# Mutating a nanobody against a DUF4287 protein

The target was a DUF4287 domain-containing protein from Bacteroidota, and the sequence used may represent a single domain of it.

Target sequence: MSFQAYLDNIEKNTGKSPADFVKLAEEKGFAEKGKIKPTVKATEITNWLKETFALGHGHAMAMYAYIKGKRE

Starting design, a nanobody (VHH) of 122 residues: QVQLVESGGGLVQAGGSLRLSCAASGRTSSIISVGWFRQAPGKERDIVAAILWNNGNTYYADSVKGRFTISRDNAKNTVYLQMNSLKPEDTAVYYCNAKYYSSSRGRLLESWGQGTQVTVSS

Residues are numbered sequentially along each chain, not by an antibody scheme. The site on the target comprised helical residues N13, T14, L24, E27 and K50 to F53, together with loop residues A54 to G56. Every structure and outcome below is a computed prediction, and binding was never measured.

Each candidate added a pair of mutations to the best design so far and was compared with it. Mutations always refer to the binder.

## S33F and R107G

With S33F in CDR1 and R107G in CDR3, the modelled interface deteriorated sharply. Binder S33 had hydrogen-bonded to the backbone of target T52, and binder R107 had rested against target E27. Phenylalanine has no hydroxyl for that bond, and glycine removes a positive side chain from beside an acidic one. The candidate could not be placed reliably on the target, and either loss may have been responsible.

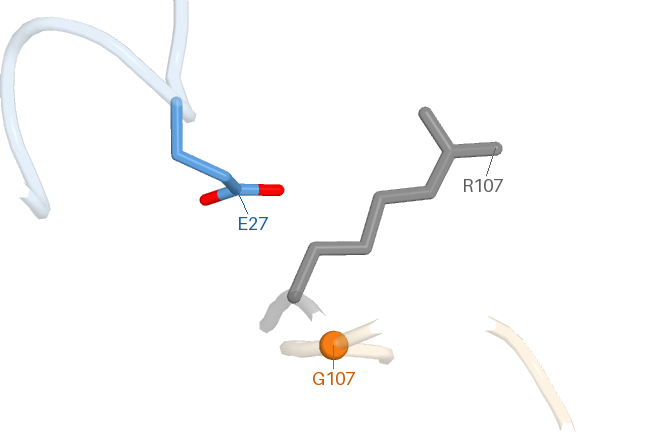
R107G near target E27, with the candidate overlaid on the earlier pose; the old side chain is gray, the new one orange and target residues blue. Only one of the repeated predictions is pictured each time, with dashes for its possible hydrogen bonds; some don't hold up in repeat predictions, and the text doesn't count them.

## A50G and L108I

The modelled interface deteriorated badly on combining A50G in CDR2 with L108I in CDR3. Binder A50 had only grazed target E51, while the backbone of binder L108 had hydrogen-bonded to target E27. No dependable pose remained. Glycine loosens a backbone and isoleucine crowds it, but the contacts did not reveal which mattered.

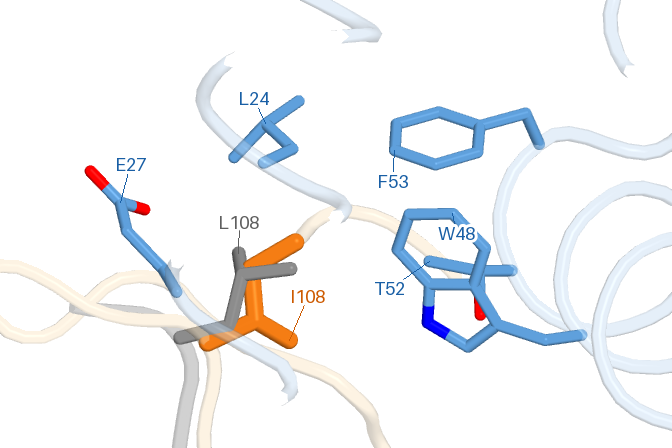
L108I among target L24, E27, W48, T52 and F53.

## S33I and Y59D

S33I, paired with Y59D in CDR2, caused a large deterioration of the modelled interface. Isoleucine could not reproduce the serine's hydrogen bond to target T52. Aspartate put a short, charged group where the ring of binder Y59 had lain against target K50 and A54. The binder's position became uncertain, so the starting design was kept.

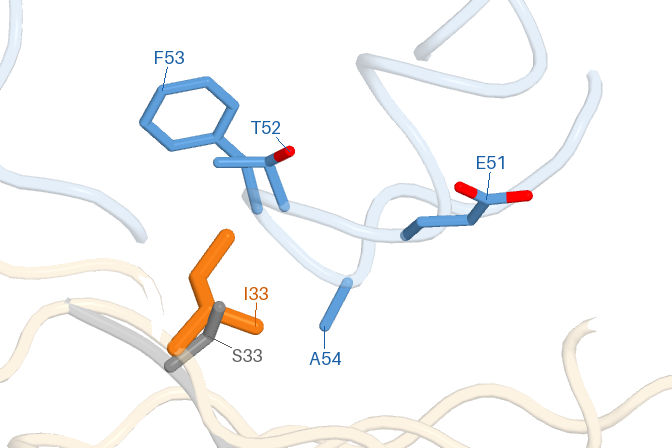
S33I beside target E51 to A54, with the candidate overlaid on the earlier pose.

## N55G and T58V

After N55G and T58V, both in CDR2, the modelled interface improved greatly. Binder N55 had hydrogen-bonded to the backbone of target N13, whereas glycine made no lasting contact. Position 58 only brushed target A54, before and after. The gains lay nearby, with binder L52 meeting target A54 and binder N57 meeting target N13.

Glycine permits backbone angles that other residues resist, and valine suits an extended strand, so either might have helped the loop settle. Both were carried forward in the new best design so far.

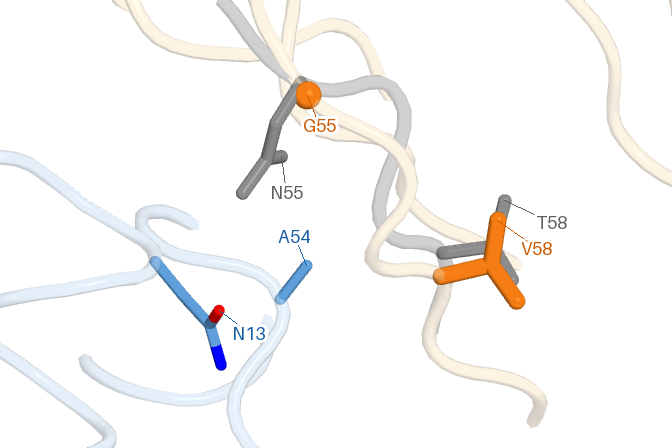
N55G and T58V with target N13 and A54.

## Y101W and S103D

Introducing Y101W and S103D into CDR3 made the modelled interface deteriorate steeply. Neither original residue had held a consistent contact. The tryptophan reached target K16 and L24, while the aspartate stayed unengaged. Binder L52 gained target N13, but binder L108, which by now lay against target L24, lost that contact. The larger ring may have displaced it, or the new charge may have altered the loop.

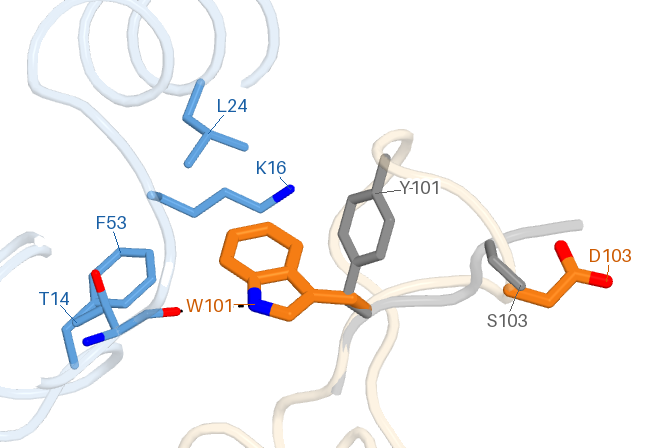
Y101W and S103D with target T14, K16, L24 and F53, the old binder overlaid on the new pose.

## S33N and Y59F

S33N with Y59F produced a severe deterioration, and the modelled interface lost any well-defined arrangement. Asparagine can donate a hydrogen bond, but its longer reach may not have suited the backbone of target T52. Phenylalanine kept the ring that had met target K50 and A54, yet lacked the hydroxyl. Even chemically similar replacements could be costly together.

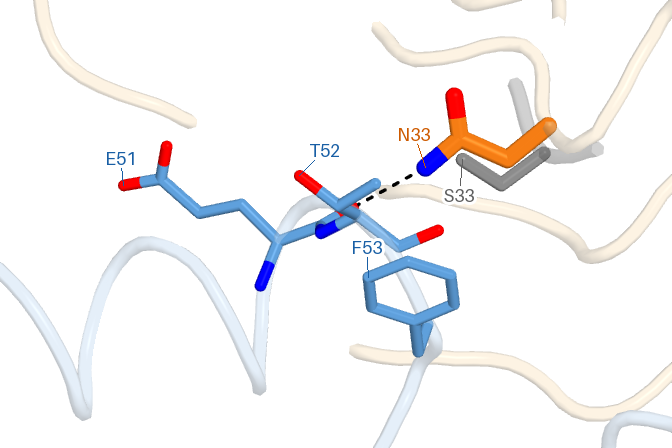
S33N beside target E51, T52 and F53.

## L52I and G106S

For L52I in CDR2 and G106S in CDR3, the modelled interface deteriorated markedly. Isoleucine touched target F53 and A54 just as leucine had, and position 106 remained at the fringe of target E27. Binder N57 lost its contact with target N13. Branching nearer the backbone may have shifted CDR2, although so small a change in contacts hardly explains the size of the decline.

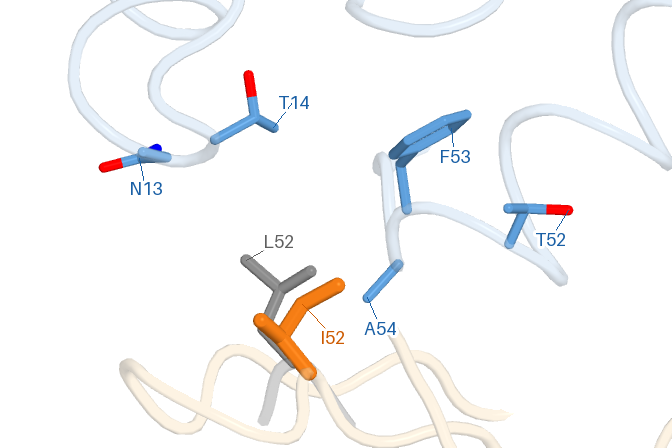
L52I among target N13, T14, T52, F53 and A54.

## I32M and K99H

The candidate carrying I32M in CDR1 and K99H in CDR3 showed a large deterioration of the modelled interface. Methionine preserved the contact with target F53. Histidine stayed against target T52, as lysine had, and added a hydrogen bond to it. These contacts did not explain the result, though the loss of lysine's charge or methionine's extra flexibility might have contributed.

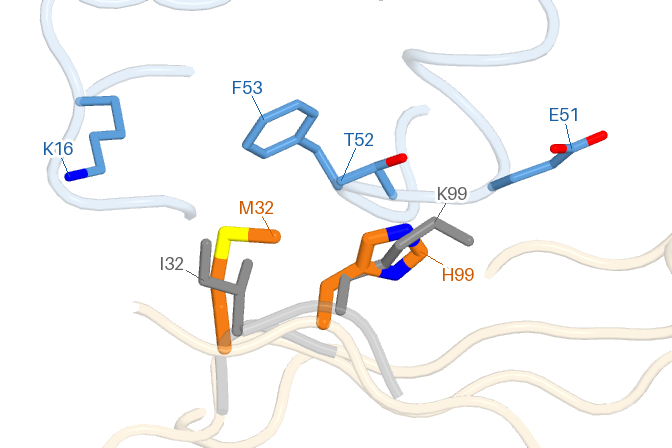
I32M and K99H with target K16, E51, T52 and F53.

## S33L and V58F

Under S33L and V58F, the modelled interface deteriorated heavily. Leucine put a nonpolar side chain where serine had bonded to the backbone of target T52, and phenylalanine added bulk at a position only marginally in contact with target A54. No credible pose emerged. Stripping a backbone polar group of its partner is often costly, which may have happened here.

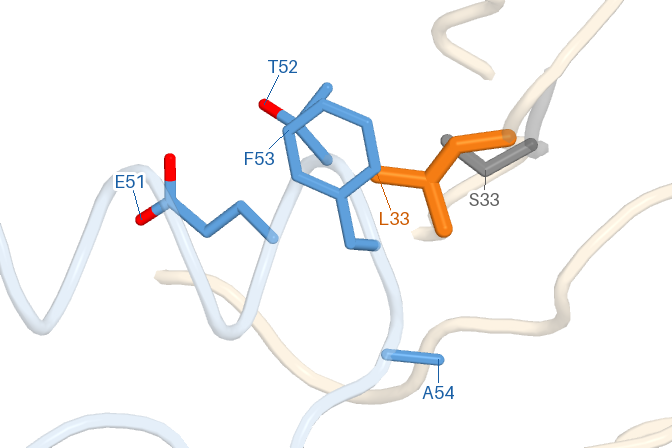
S33L beside target E51 to A54, with the candidate overlaid on the earlier pose.

## L52I and Y59F

When L52I and Y59F were brought together, the modelled interface deteriorated drastically. The original side chains had covered target F53, A54 and K50 between them, and the candidate had no reliable placement. L52I had retained its contacts when paired with G106S, whereas both candidates containing Y59F lost their pose. That cast suspicion on removing the hydroxyl, without isolating it.

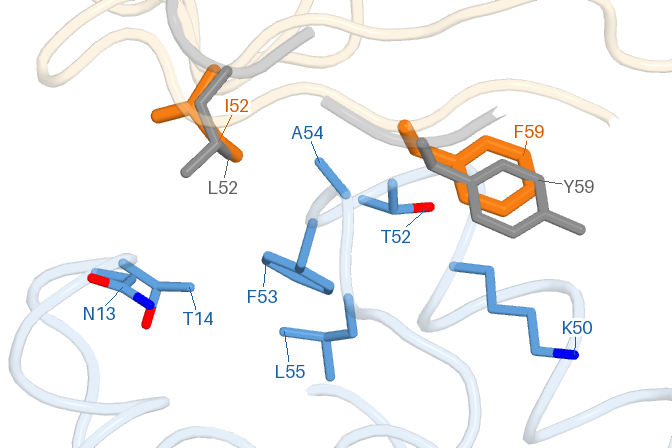
L52I and Y59F with target N13, T14, K50 and T52 to L55.

## S33D and V58I

S33D and V58I led to another large deterioration of the modelled interface, with the binder's position unresolved. V58I was a modest enlargement at the edge of target A54. S33D looked the more disruptive, since a charged aspartate cannot donate a hydrogen bond as serine can, and target E51 lay nearby with the same charge.

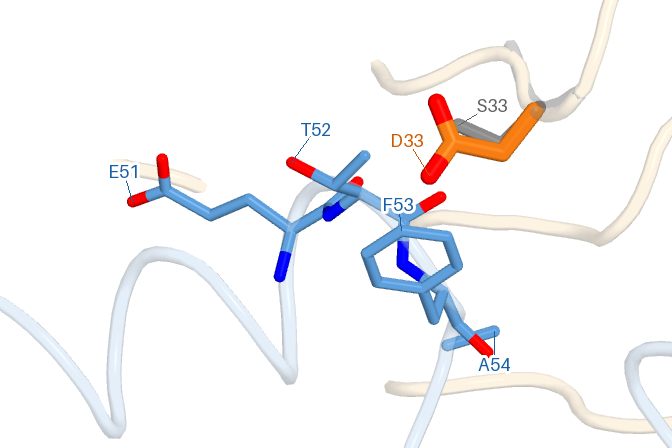
S33D beside target E51 to A54, with the candidate overlaid on the earlier pose.

## I32L and G106H

With I32L and G106H, the modelled interface was essentially unchanged. Leucine lay against target F53 as isoleucine had, and histidine, like glycine, only skimmed target E27. Position 32 apparently accepted another branched hydrophobic residue, and position 106 had room for a ring. Neither mutation was kept.

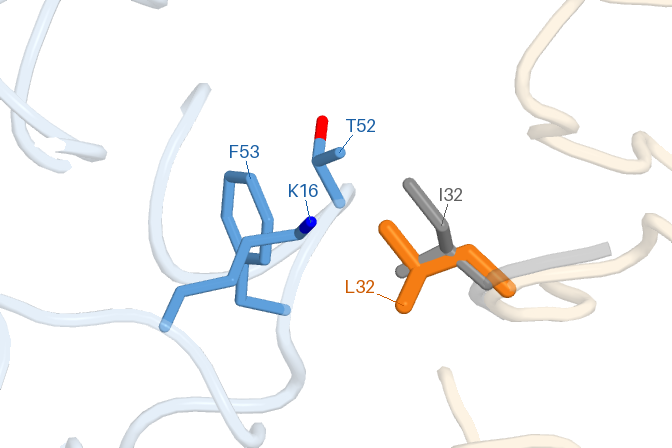
I32L with target K16, T52 and F53.

## S33T and G55T

The pair S33T and G55T made the modelled interface deteriorate. Binder T33 kept the hydrogen bond to the backbone of target T52 and also pressed against that residue. Binder T55 reached target N13, while binder L52 traded target A54 for N13. Unlike the earlier replacements at position 33, threonine retained both a hydroxyl and a defined pose. The decline could have come from its extra methyl group or from stiffening position 55.

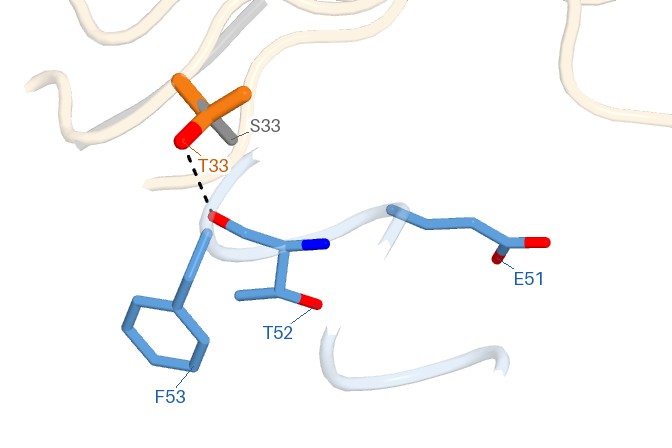
S33T beside target E51, T52 and F53.

## A50R and G106K

A large deterioration of the modelled interface followed A50R and G106K. Alanine had lightly touched target K50, E51 and A54. Arginine bonded to the backbone of target E51 and lay along E51, T52 and A54, while lysine 106 stayed peripheral to target E27.

Binder L52 moved from target A54 to N13, and binder N57 left N13 to hydrogen-bond with the backbone of A54. The long arginine may have forced CDR2 into a poorer fit despite the added bonds.

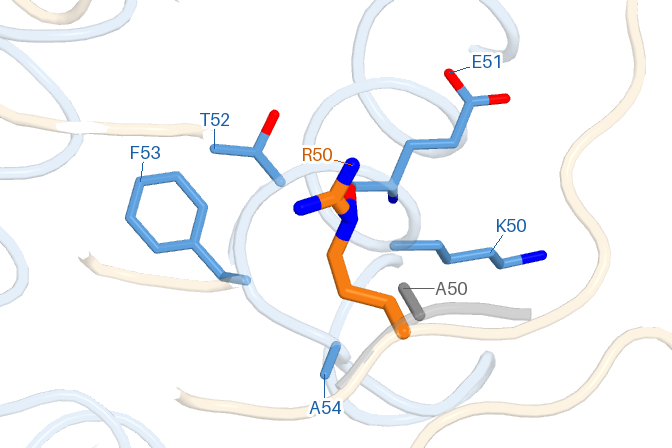
A50R among target K50 to A54.

## Y101W and L108I

Combining Y101W with L108I improved the modelled interface. Tryptophan made a faint contact with target L24, where tyrosine had made no consistent one. Isoleucine kept leucine's contact with target L24 and added T52, and binder R107 settled against target E27.

Both mutations had appeared in much poorer candidates, which suggested that their earlier partners or the surrounding sequence had mattered. Here isoleucine's shape seemed to suit the nonpolar surface between the two target residues. This candidate became the best design so far.

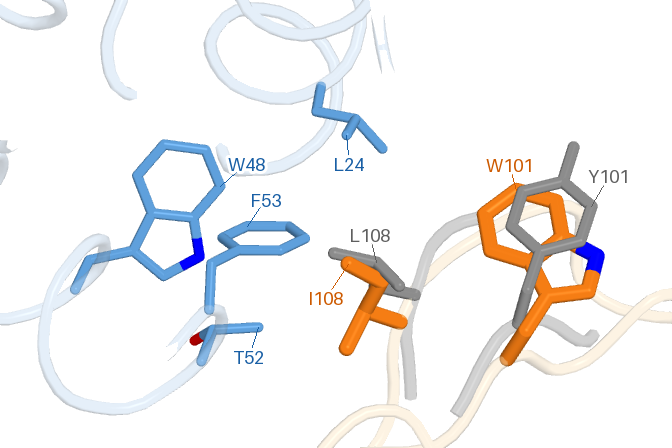
L108I and Y101W with target L24, W48, T52 and F53.

## L52T and W101F

Following L52T and W101F, the modelled interface deteriorated. Threonine held target F53 but lost A54, and phenylalanine grazed target L24 much as tryptophan had. New contacts from binder I32 to target T52 and binder A50 to target E51 did not compensate. Threonine, like isoleucine, branches close to the backbone, so leucine's shape may have fitted better, although the smaller ring at 101 could also have contributed.

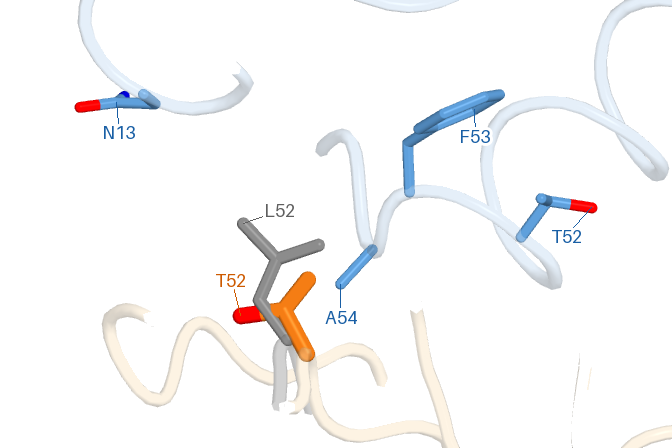
L52T among target N13, T52, F53 and A54.

## V58T and I108L

Restoring two starting residues through V58T and I108L caused the modelled interface to deteriorate. Position 58 still only brushed target A54. Leucine 108 kept target L24 but lost T52, and binder R107 left target E27, while binder L52 gained target T14. Because binder W101 was still present, the extra CDR3 contacts seemed to depend on isoleucine, though V58T may have shared in the decline.

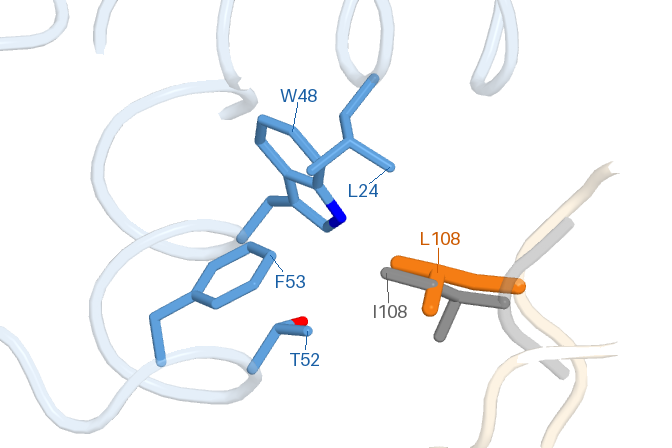
I108L among target L24, W48, T52 and F53.

## N57G and S102D

N57G in CDR2 and S102D in CDR3 improved the modelled interface. Binder N57 had by then been only loosely touching target N13 and A54, and glycine kept a slight contact with A54. Position 102 had no lasting contact in either form.

Binder N54 gained a hydrogen bond to the backbone of target N13, and binder L52 exchanged target A54 for T14. A more pliable CDR2 may have allowed this, but an effect of the aspartate's charge could not be excluded. Both mutations entered the best design so far.

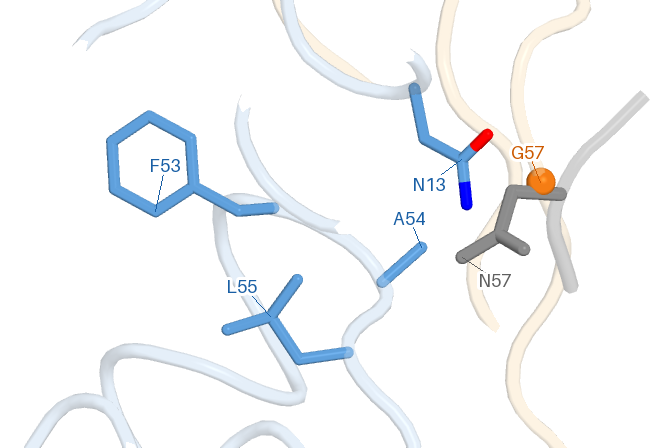
N57G with target N13, F53, A54 and L55.

## Y59Q and I108V

With Y59Q and I108V, the modelled interface deteriorated substantially. Glutamine touched target A54 and L55 but gave up tyrosine's contact with K50. Isoleucine had spanned target L24, T52 and F53, whereas the shorter valine scarcely reached T52. Binder L52 regained target A54, which evidently did not offset the nonpolar coverage lost elsewhere.

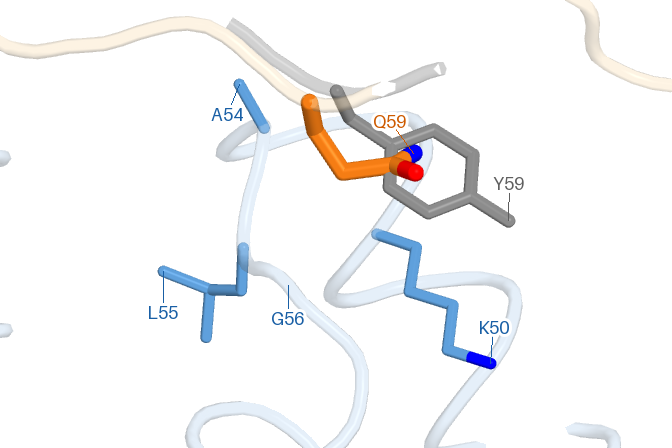
Y59Q with target K50, A54, L55 and G56.

## The resulting design

The best design overall carried N55G, T58V, N57G, Y101W, S102D and L108I. Its modelled interface was greatly improved over the start and was predicted with confidence.

Final sequence: QVQLVESGGGLVQAGGSLRLSCAASGRTSSIISVGWFRQAPGKERDIVAAILWNGGGVYYADSVKGRFTISRDNAKNTVYLQMNSLKPEDTAVYYCNAKYWDSSRGRILESWGQGTQVTVSS

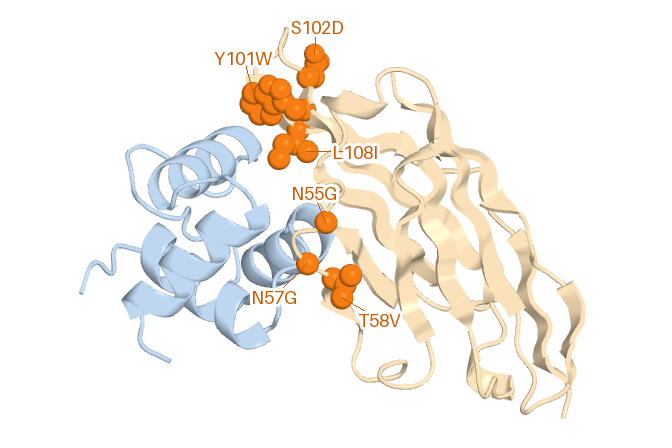
The final complex, with the target pale blue, the binder pale orange and side chains that differ from the start as orange spheres.

## What this target wants from a binder

The predictions favored a close, largely nonpolar fit around target T52 and F53. Binder I32, L52 and I108 surrounded F53, with L52 extending to target N13 and T14 and I108 to target L24 and T52. Leucine was preferred at 52 and isoleucine at 108, while either appeared acceptable at 32. Binder K99 lay against target T52, and framework F37 and I47 met target E51.

Among polar residues, the predictions favored a small hydroxyl at binder 33 for the backbone of target T52, asparagine at 54 for the backbone of target N13, and tyrosine at 59 against target K50 and A54. Glycines at 55 and 57 accompanied improvements, perhaps by letting CDR2 settle.

The changes to avoid were bulky or charged residues at 33, replacing tyrosine 59, replacing alanine 50 with glycine or arginine, and shortening 108. Since mutations came in pairs, these preferences remain inferences, and an added contact or hydrogen bond did not by itself signal a better predicted interface.